The target was a DUF7352 domain-containing protein.

Target sequence: MITIHKYPIKMHELFSLKMPAGATMLHVAVQHNIPQLWVRVDTSQPEREYLFGIFGTGHDLNKTMNPVDSYNPVALAPHLGSFMIHNDNLVFHLFGGIYA

Starting minibinder sequence: LSDKELRRELAEYLLEIVNKLQNGEATAEEAEEAVAEALDVLEKHIDRLSKKVASKVREYRRALDEGEFGGIVSLAYALGEIAELLSQ

The predicted pose of the binder on its target:
């Protein structure tokens, strides 16, 4: 079945989500103070692990990890969306949607 | 200071740190040090904080001690959340 799934976003510089293969990233928004990713999926496809990362405005995308010399594979991945949270005091940018 | 005034001042203090982290003005190591100091300040006043705020302070202290923060984003998010709760 082709449908829309919603996944809560982890507030980390690198994280993964399991979703059907061939997924299309649609939208990033905050719902009830939880950042969410909407995805078009084909539920007949096997699940795959996808990588994502969150960055702030002005961050060096290669130096946000801890330890600081760790490579972040999503640093050059597509931008998926941006959102504000916690009374708009935080602005973040989601990148990724690439296979692990 | 009254409890309301203290919570407002703590929230403003936290948001100064959050803005620095959000704008790329710190390394991940500097961010960890800033969060550790911020938690020390919050813990000093913990009896004057709401139960919800105190619970988050303890949660994030444990996370920091166990190395569970991934970097600058998770550290900024933690302080931003506490600042929001202090403002309620």
């Amino acid at each position: 079945m082709i449908t829309i799934h919603k996944y809560p976003i982890k507030m980390h510089e690198l994280f993964s989500l399991k979703m059907p293969a061939g997924a299309t990233m649609l939208h990033v928004a905050v719902q009830h103070n939880i950042p969410q990713l909407w995805v078009r999926v084909d539920t007949s496809q096997p699940e795959r692990e996808y990588l994502f990362g969150i960055f702030g405005t002005g961050h060096d995308l290669n130096k946000t990890m801890n330890p600081v010399d760790s490579y972040n594979p999503v640093a050059l991945a597509p931008h998926l969306g941006s959102f504000m949270i916690h009374n708009d005091n935080l602005v973040f940018h989601l990148f990724g949607g690439i296979y692990a | 200071l009254s409890d309301k005034e203290l919570r407002r001042e703590l929230a403003e203090y936290l948001l100064e740190i959050v803005n620095k982290l959000q704008n790329g003005e710190a390394t991940a190591e500097e961010a960890e040090e800033a969060v550790a100091e911020a938690l020390d300040v919050l813990e000093k006043h913990i009896d004057r904080l709401s139960k919800k705020v105190a619970s988050k302070v303890r949660e994030y202290r444990r996370a920091l001690d166990e190395g569970e923060f991934g970097g600058i984003v998770s550290l900024a998010y933690a302080l931003g959340e506490i600042a929001e709760l202090l403002s309620q």

Nothing was tested at the bench, so all structures and changes in binding described here are computed predictions.

The first candidate changed the binder's leucine 21 to methionine and aspartate 47 to glycine, and it ranked about level with the starting design. Position 21, in helix 1, hydrogen-bonded to the target's His59 through its backbone, which methionine did just as leucine had. Position 47, in helix 2, had no lasting target contact in either form. Elsewhere, the binder's Ile72 lost its contacts with the target's His59 and Thr64, and Val73 lost the target's Phe55, at no evident net cost. The starting design remained the current lead.

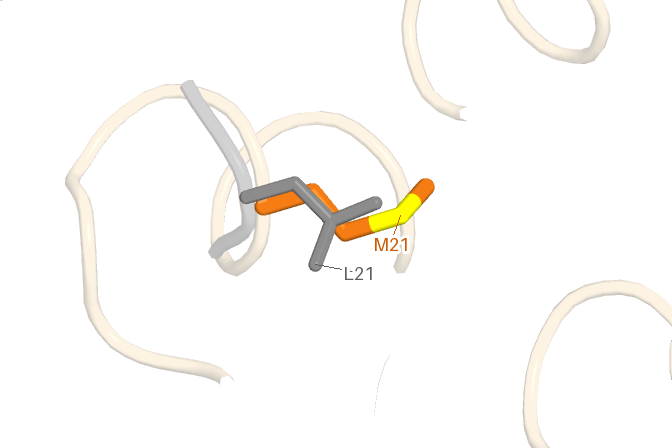
Leucine 21 to methionine, with the old side chain in gray and the new in orange; target residues, blue in these close-ups, are too distant to appear here. These views use one predicted model apiece and draw its polar contacts as dashes; a bond that most other predictions lack is treated as absent in the text.

Changing glycine 70 to alanine and isoleucine 72 to valine, both in the loop before the binder's helix 4, left predicted binding essentially unchanged. Gly70 had shared a backbone hydrogen bond with the target's Asn66, whereas alanine rested against the target's His12. Ile72 had made backbone hydrogen bonds to the target's Glu13 and Thr64 and leaned on His59, while valine only grazed Glu13 and His59. Gains and losses may have balanced, and neither edit was kept.

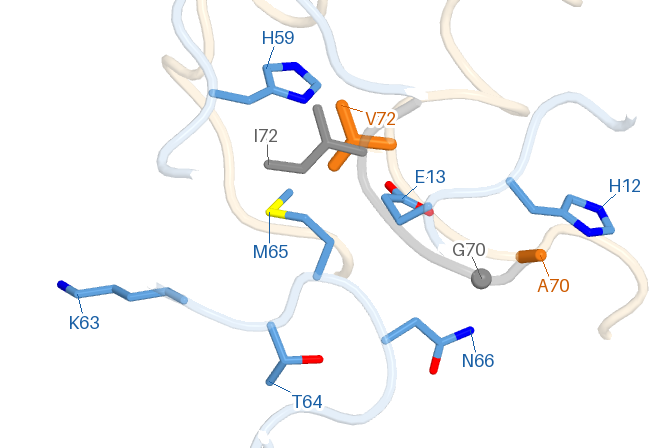
Isoleucine 72 to valine and glycine 70 to alanine, near the target's His12, Glu13, His59, Thr64 and Asn66.

With glycine 70 to lysine and serine 87 to alanine, the calculation again showed no real preference. Lysine preserved the backbone hydrogen bond to the target's Asn66, an interaction that needs no particular side chain. The binder's position 87, in helix 4, formed no stable contact before or after. The current lead stood.

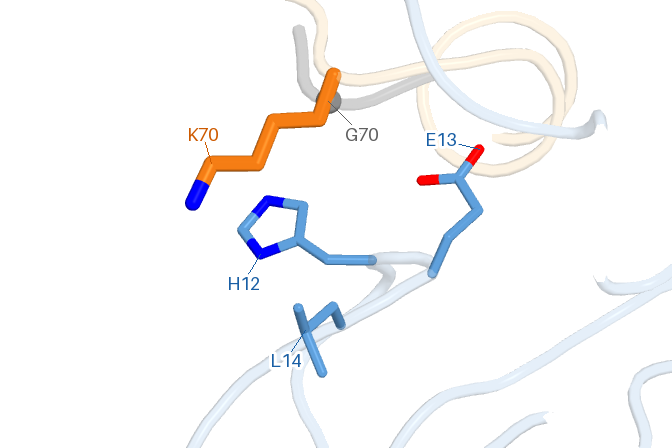
Glycine 70 to lysine, beside the target's His12, Glu13 and Leu14.

The next candidate combined glutamine 22 to lysine with glutamate 81 to tyrosine and was predicted to bind far more weakly. In helix 1, Gln22 had lain against the target's strand residues Leu90 and Val91 and hydrogen-bonded to the Val91 backbone. In helix 4, Glu81 had rested on the target's His86. The candidate could not be placed reliably on the target, so its new contacts were unknown. Losing either the neutral amide or the acid could have been responsible, and both edits were dropped.

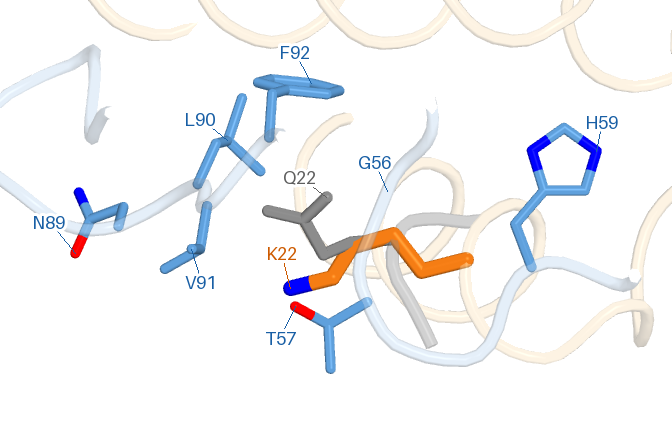
Glutamine 22 to lysine, with the target's Thr57, His59, Leu90 and Val91.

Leucine 15 to arginine, together with glycine 71 to tyrosine, was disfavored by the calculation. The binder's Leu15, in helix 1, had sat against the target's Asn89, and its loop residue Gly71 had made a backbone hydrogen bond to the target's Glu13. No dependable binding arrangement emerged. A charge replacing leucine, or a large aromatic ring in the loop, might have been hard to accommodate, but the pair did not reveal which.

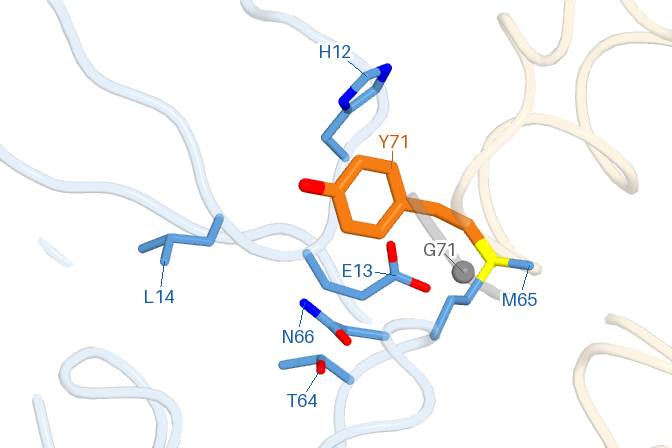
Glycine 71 to tyrosine, among the target's His12, Glu13, Thr64, Met65 and Asn66.

A single edit, glutamate 81 to glutamine, was predicted to diminish binding sharply. The contact between the binder's Glu81 and the target's His86 could no longer be assessed, because the modelled placement became uncertain. Glutamine is nearly the same size as glutamate but uncharged, which suggested that the negative charge mattered beside the histidine. That reading also fitted the earlier candidate with tyrosine here. The current lead kept Glu81.

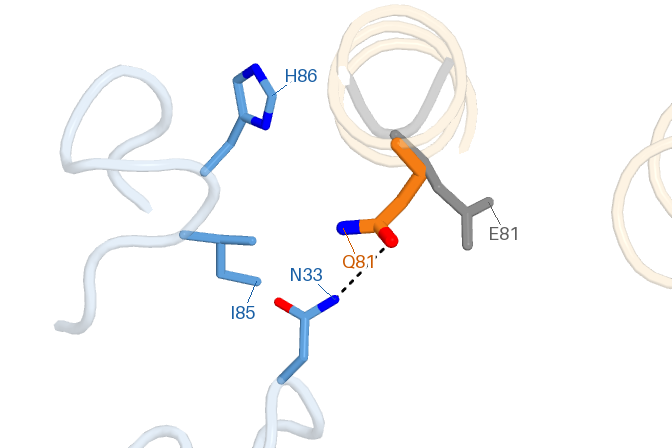
Glutamate 81 to glutamine, near the target's Asn33, Ile85 and His86.

Alanine 28 to lysine, also made alone, ranked far lower than the current lead. This helix 2 alanine had only brushed the target's loop of Thr64, Met65 and Asn66, and the lysine version had no trustworthy docked structure. A long, charged side chain plausibly did not fit so close to that loop. Even a position with little contact could evidently limit what the binder tolerated.

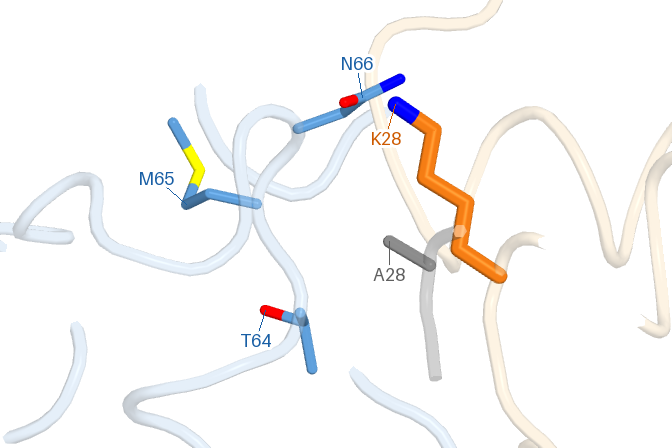
Alanine 28 to lysine, overlaid on the earlier design's pose, beside the target's Thr64, Met65 and Asn66.

A candidate carrying glycine 24 to arginine and glutamate 32 to methionine was predicted to bind worse. The binder's loop residue Gly24 had skimmed the target's Thr57, Gly58 and His59, and arginine managed only a faint contact with His59. Glu32, in helix 2, had hydrogen-bonded to the target's Asn66, a role the nonpolar methionine did not fill. The backbone bond between the binder's Ile72 and the target's Thr64 also disappeared. Polar contacts were thus given up with little in return, a possible reason for the decline, and the edits were discarded.

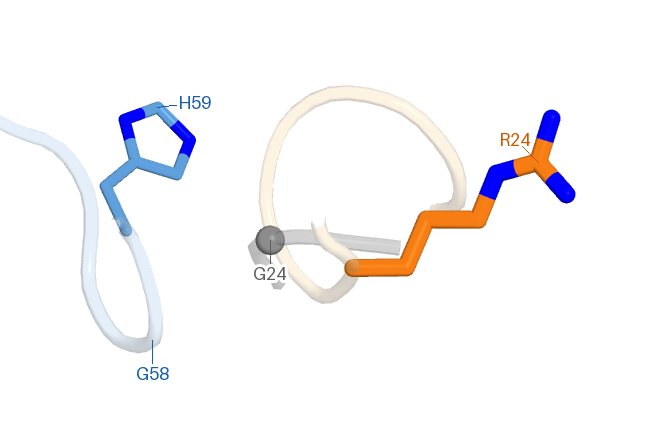
Glycine 24 to arginine, next to the target's Gly58 and His59.

Phenylalanine 69 to leucine, paired with valine 73 to leucine, also ranked lower. The binder's Phe69, in the loop, had been at the fringe of the target's Asn66. Val73, in helix 4, had nestled among the target's Met11, Glu13, Ile54, Phe55 and Phe92, with a backbone hydrogen bond to Glu13. The new complex was too uncertain to interpret. The larger leucine may have overfilled this mostly hydrophobic site, although an effect from position 69 could not be excluded.

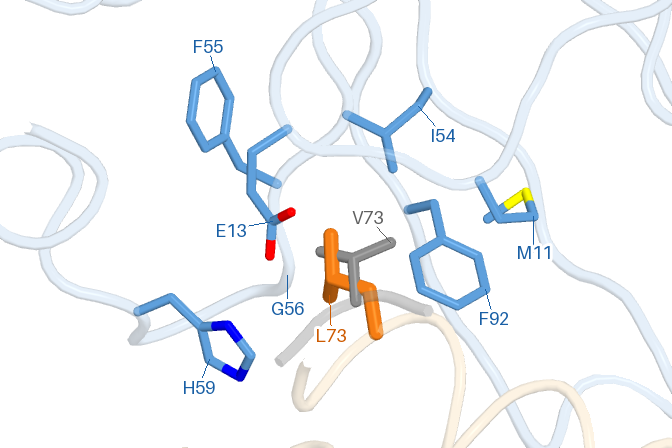
Valine 73 to leucine, surrounded by the target's Met11, Glu13, Ile54, Phe55 and Phe92.

Glutamine 22 to asparagine and alanine 28 to proline were together predicted to boost binding. The shorter amide of Asn22 retained the contact with the target's Leu90 and the hydrogen bond to the Val91 backbone, and the residue added a backbone-to-backbone bond with the target's Thr57. Pro28 settled against the target's Thr64 and Met65, which alanine had hardly reached. A compact, uncharged ring seemed to suit this spot better than lysine had. The binder's Ser74 also gained a hydrogen bond to the target's Met11 backbone, while Ile72 lost its bond to Thr64. The credit could not be divided, and both edits entered the current lead.

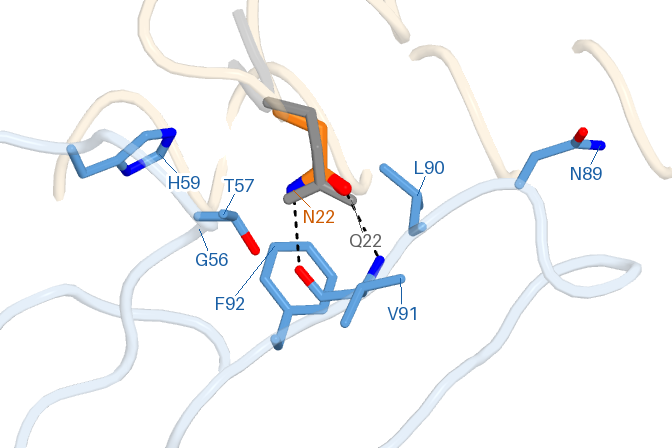
Glutamine 22 to asparagine, with the target's Thr57, His59, Leu90 and Val91.

On that background, asparagine 19 to glutamine with glycine 71 to proline was favored by the calculation. Position 19, in helix 1, went from a marginal contact with the target's Asn89 to no persistent contact. Gly71 had by then only lightly met the target's Glu13 and Met65, whereas proline fitted against Glu13, Thr64, Met65 and Asn66. Proline offers nonpolar surface without tyrosine's bulk and stiffens a loop, making it the likelier contributor, though it was not tried alone. The binder's Asn22 gained a backbone bond to the target's His59, while contacts lapsed from Pro28, Ser74 and Tyr77 to the target's Met65, Met11 and Phe92, respectively. This candidate became the current lead.

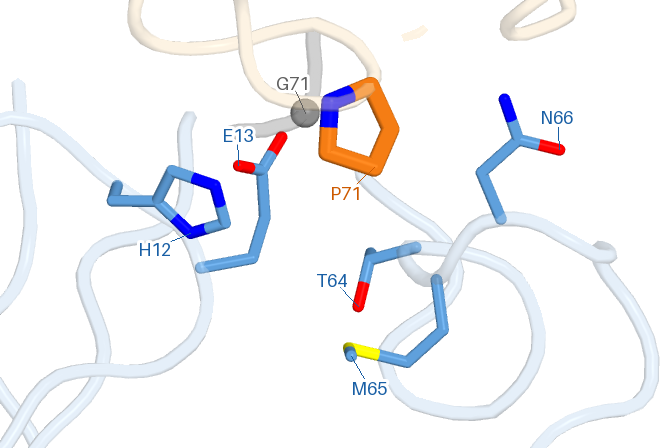
Glycine 71 to proline, among the target's Glu13, Thr64, Met65 and Asn66.

Isoleucine 72 to threonine was predicted to bind much worse. The binder's Ile72 had been lying against the target's His59 while its backbone bonded to Glu13, and with threonine no convincing complex was found. Both side chains branch close to the backbone, but threonine is smaller and carries a hydroxyl. The histidine ring may have needed a nonpolar neighbor.

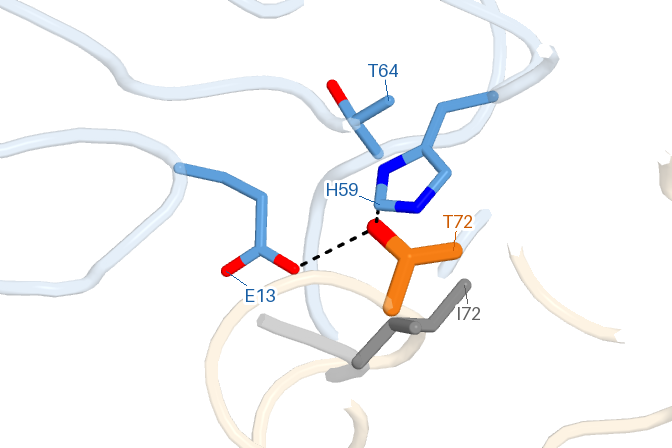
Isoleucine 72 to threonine, near the target's Glu13, His59 and Thr64.

The calculation strongly disfavored asparagine 23 to glutamine combined with glycine 80 to asparagine. Asn23, in helix 1, had made glancing contact with the target's Thr57, Gly58 and His59, as had Gly80, in helix 4, with the target's His86 and Leu90. The candidate's position on the target was left unresolved. Both edits added bulk close to the target, so crowding at either site was a possible cause. The current lead was unchanged.

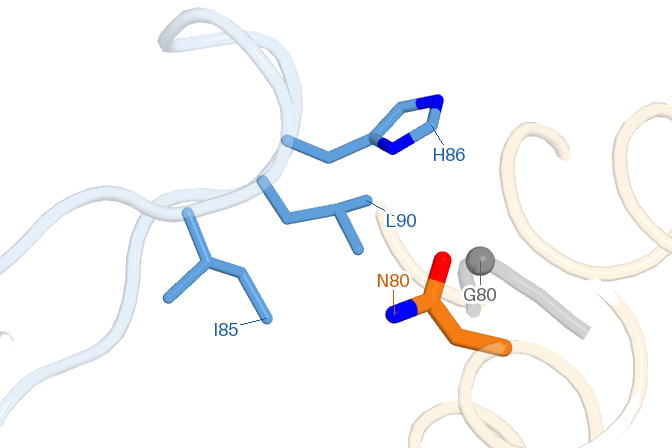
Glycine 80 to asparagine, facing the target's Ile85, His86 and Leu90.

Isoleucine 72 to valine, this time by itself, was predicted to bind more tightly. Valine kept the backbone hydrogen bond to the target's Glu13 and the contact with His59, so the contacts did not explain the gain. It is close to threonine in shape, which pointed to polarity as threonine's problem. The same edit had made no net difference when paired with Ala70 in the starting design, so its value may have depended on its neighbors, now including Pro71. Val72 joined the current lead.

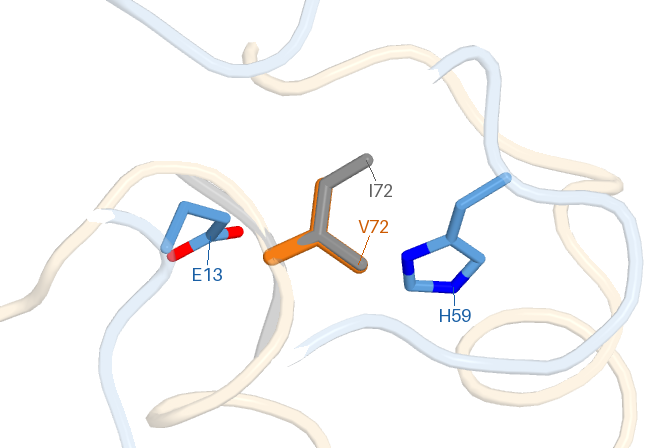
Isoleucine 72 to valine, beside the target's Glu13 and His59.

Leucine 15 to phenylalanine, along with glutamate 81 to arginine, ranked much lower. The binder's Leu15 and Glu81 had contacted the target's Asn89 and His86, respectively, and their replacements could not be located with confidence. Arginine reversed the charge at a position where merely neutralizing it had been very costly. That could have accounted for the result, leaving phenylalanine's own effect unknown.

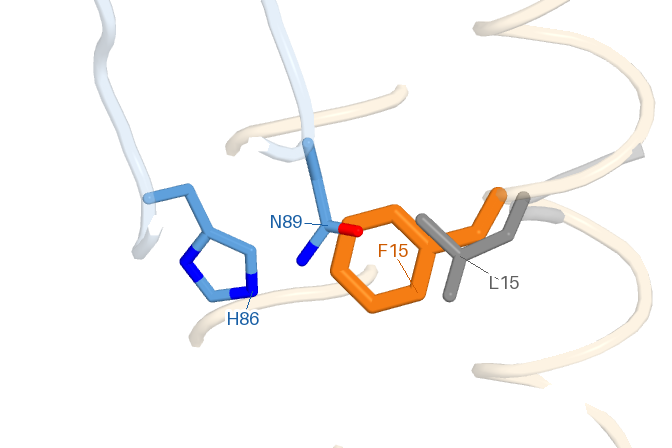
Leucine 15 to phenylalanine, near the target's His86 and Asn89.

Valine 72 to threonine with glycine 80 to tyrosine was predicted to diminish binding greatly. Thr72 kept the backbone bond to the target's Glu13 and added hydrogen bonds to Glu13 and His59, in place of valine's nonpolar contact with His59. Tyr80 pressed against the target's His86, Asn89 and Leu90, which glycine had scarcely engaged, and hydrogen-bonded to Asn89. The binder also gained contacts with the target's His12 and Phe55, but its Leu15, Leu21 and Asn22 lost their holds on the target's Asn89, His59 and Leu90, respectively. Tyrosine may have pushed helix 1 away, and threonine had already fared badly alone. New hydrogen bonds were no guarantee of a higher rank, and neither edit was kept.

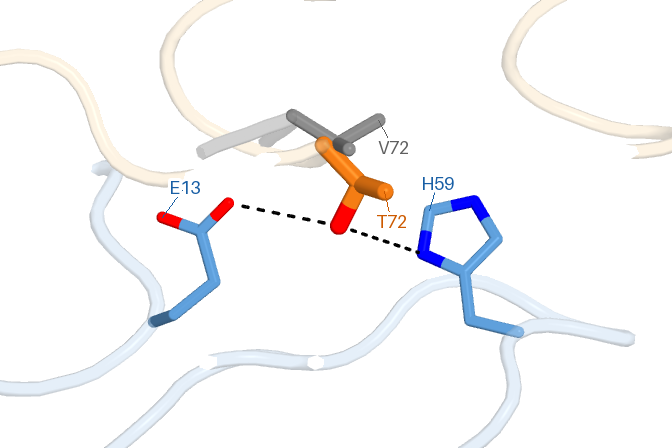
Valine 72 to threonine, beside the target's Glu13 and His59.

The best design overall carried asparagine 19 to glutamine, glutamine 22 to asparagine, alanine 28 to proline, glycine 71 to proline and isoleucine 72 to valine. It ranked far higher than the starting design, and its interface was predicted with confidence.

Final sequence: LSDKELRRELAEYLLEIVQKLNNGEATPEEAEEAVAEALDVLEKHIDRLSKKVASKVREYRRALDEGEFGPVVSLAYALGEIAELLSQ

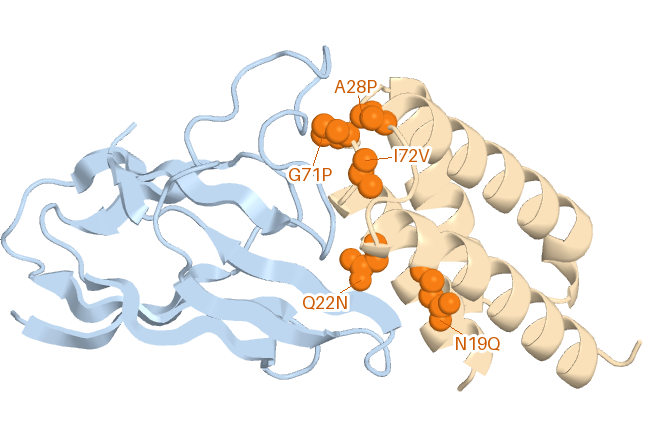
The whole final complex, with the target in pale blue, the binder in pale orange and the side chains that differ from the start as orange spheres.

The predictions favored compact, nonpolar side chains in and just after the binder's loop. Pro71 lay against the target's Glu13, Thr64 and Met65, Val72 against His59, and Val73 in the site formed by Met11, Ile54 and Phe92. Backbone hydrogen bonds tied both valines to the target's Glu13, and Ser74 to its Met11. Further along helix 4, the favored design placed the aromatic Tyr77 against the target's Met11, Ile85 and His86, the acidic Glu81 beside His86, and Glu84 in hydrogen bonds with Asn33 and His86, though positions 77 and 84 were never varied.

In helix 1, it set the hydrophobic Leu15 and Val18 against the target's Asn89 and Leu90, the Leu21 backbone at His59, and a short amide at position 22 bonded to the Val91 backbone. In helix 2, the compact Pro28 ended up against the target's Val68.

The clearest things to avoid, according to the predictions, were losing the acid at binder position 81, lysine at 28 and the polar threonine at 72. Larger residues at 15, 73 and 80, lysine at 22 and tyrosine at 71 were also disfavored, but only in pairs of edits, so those warnings were less certain.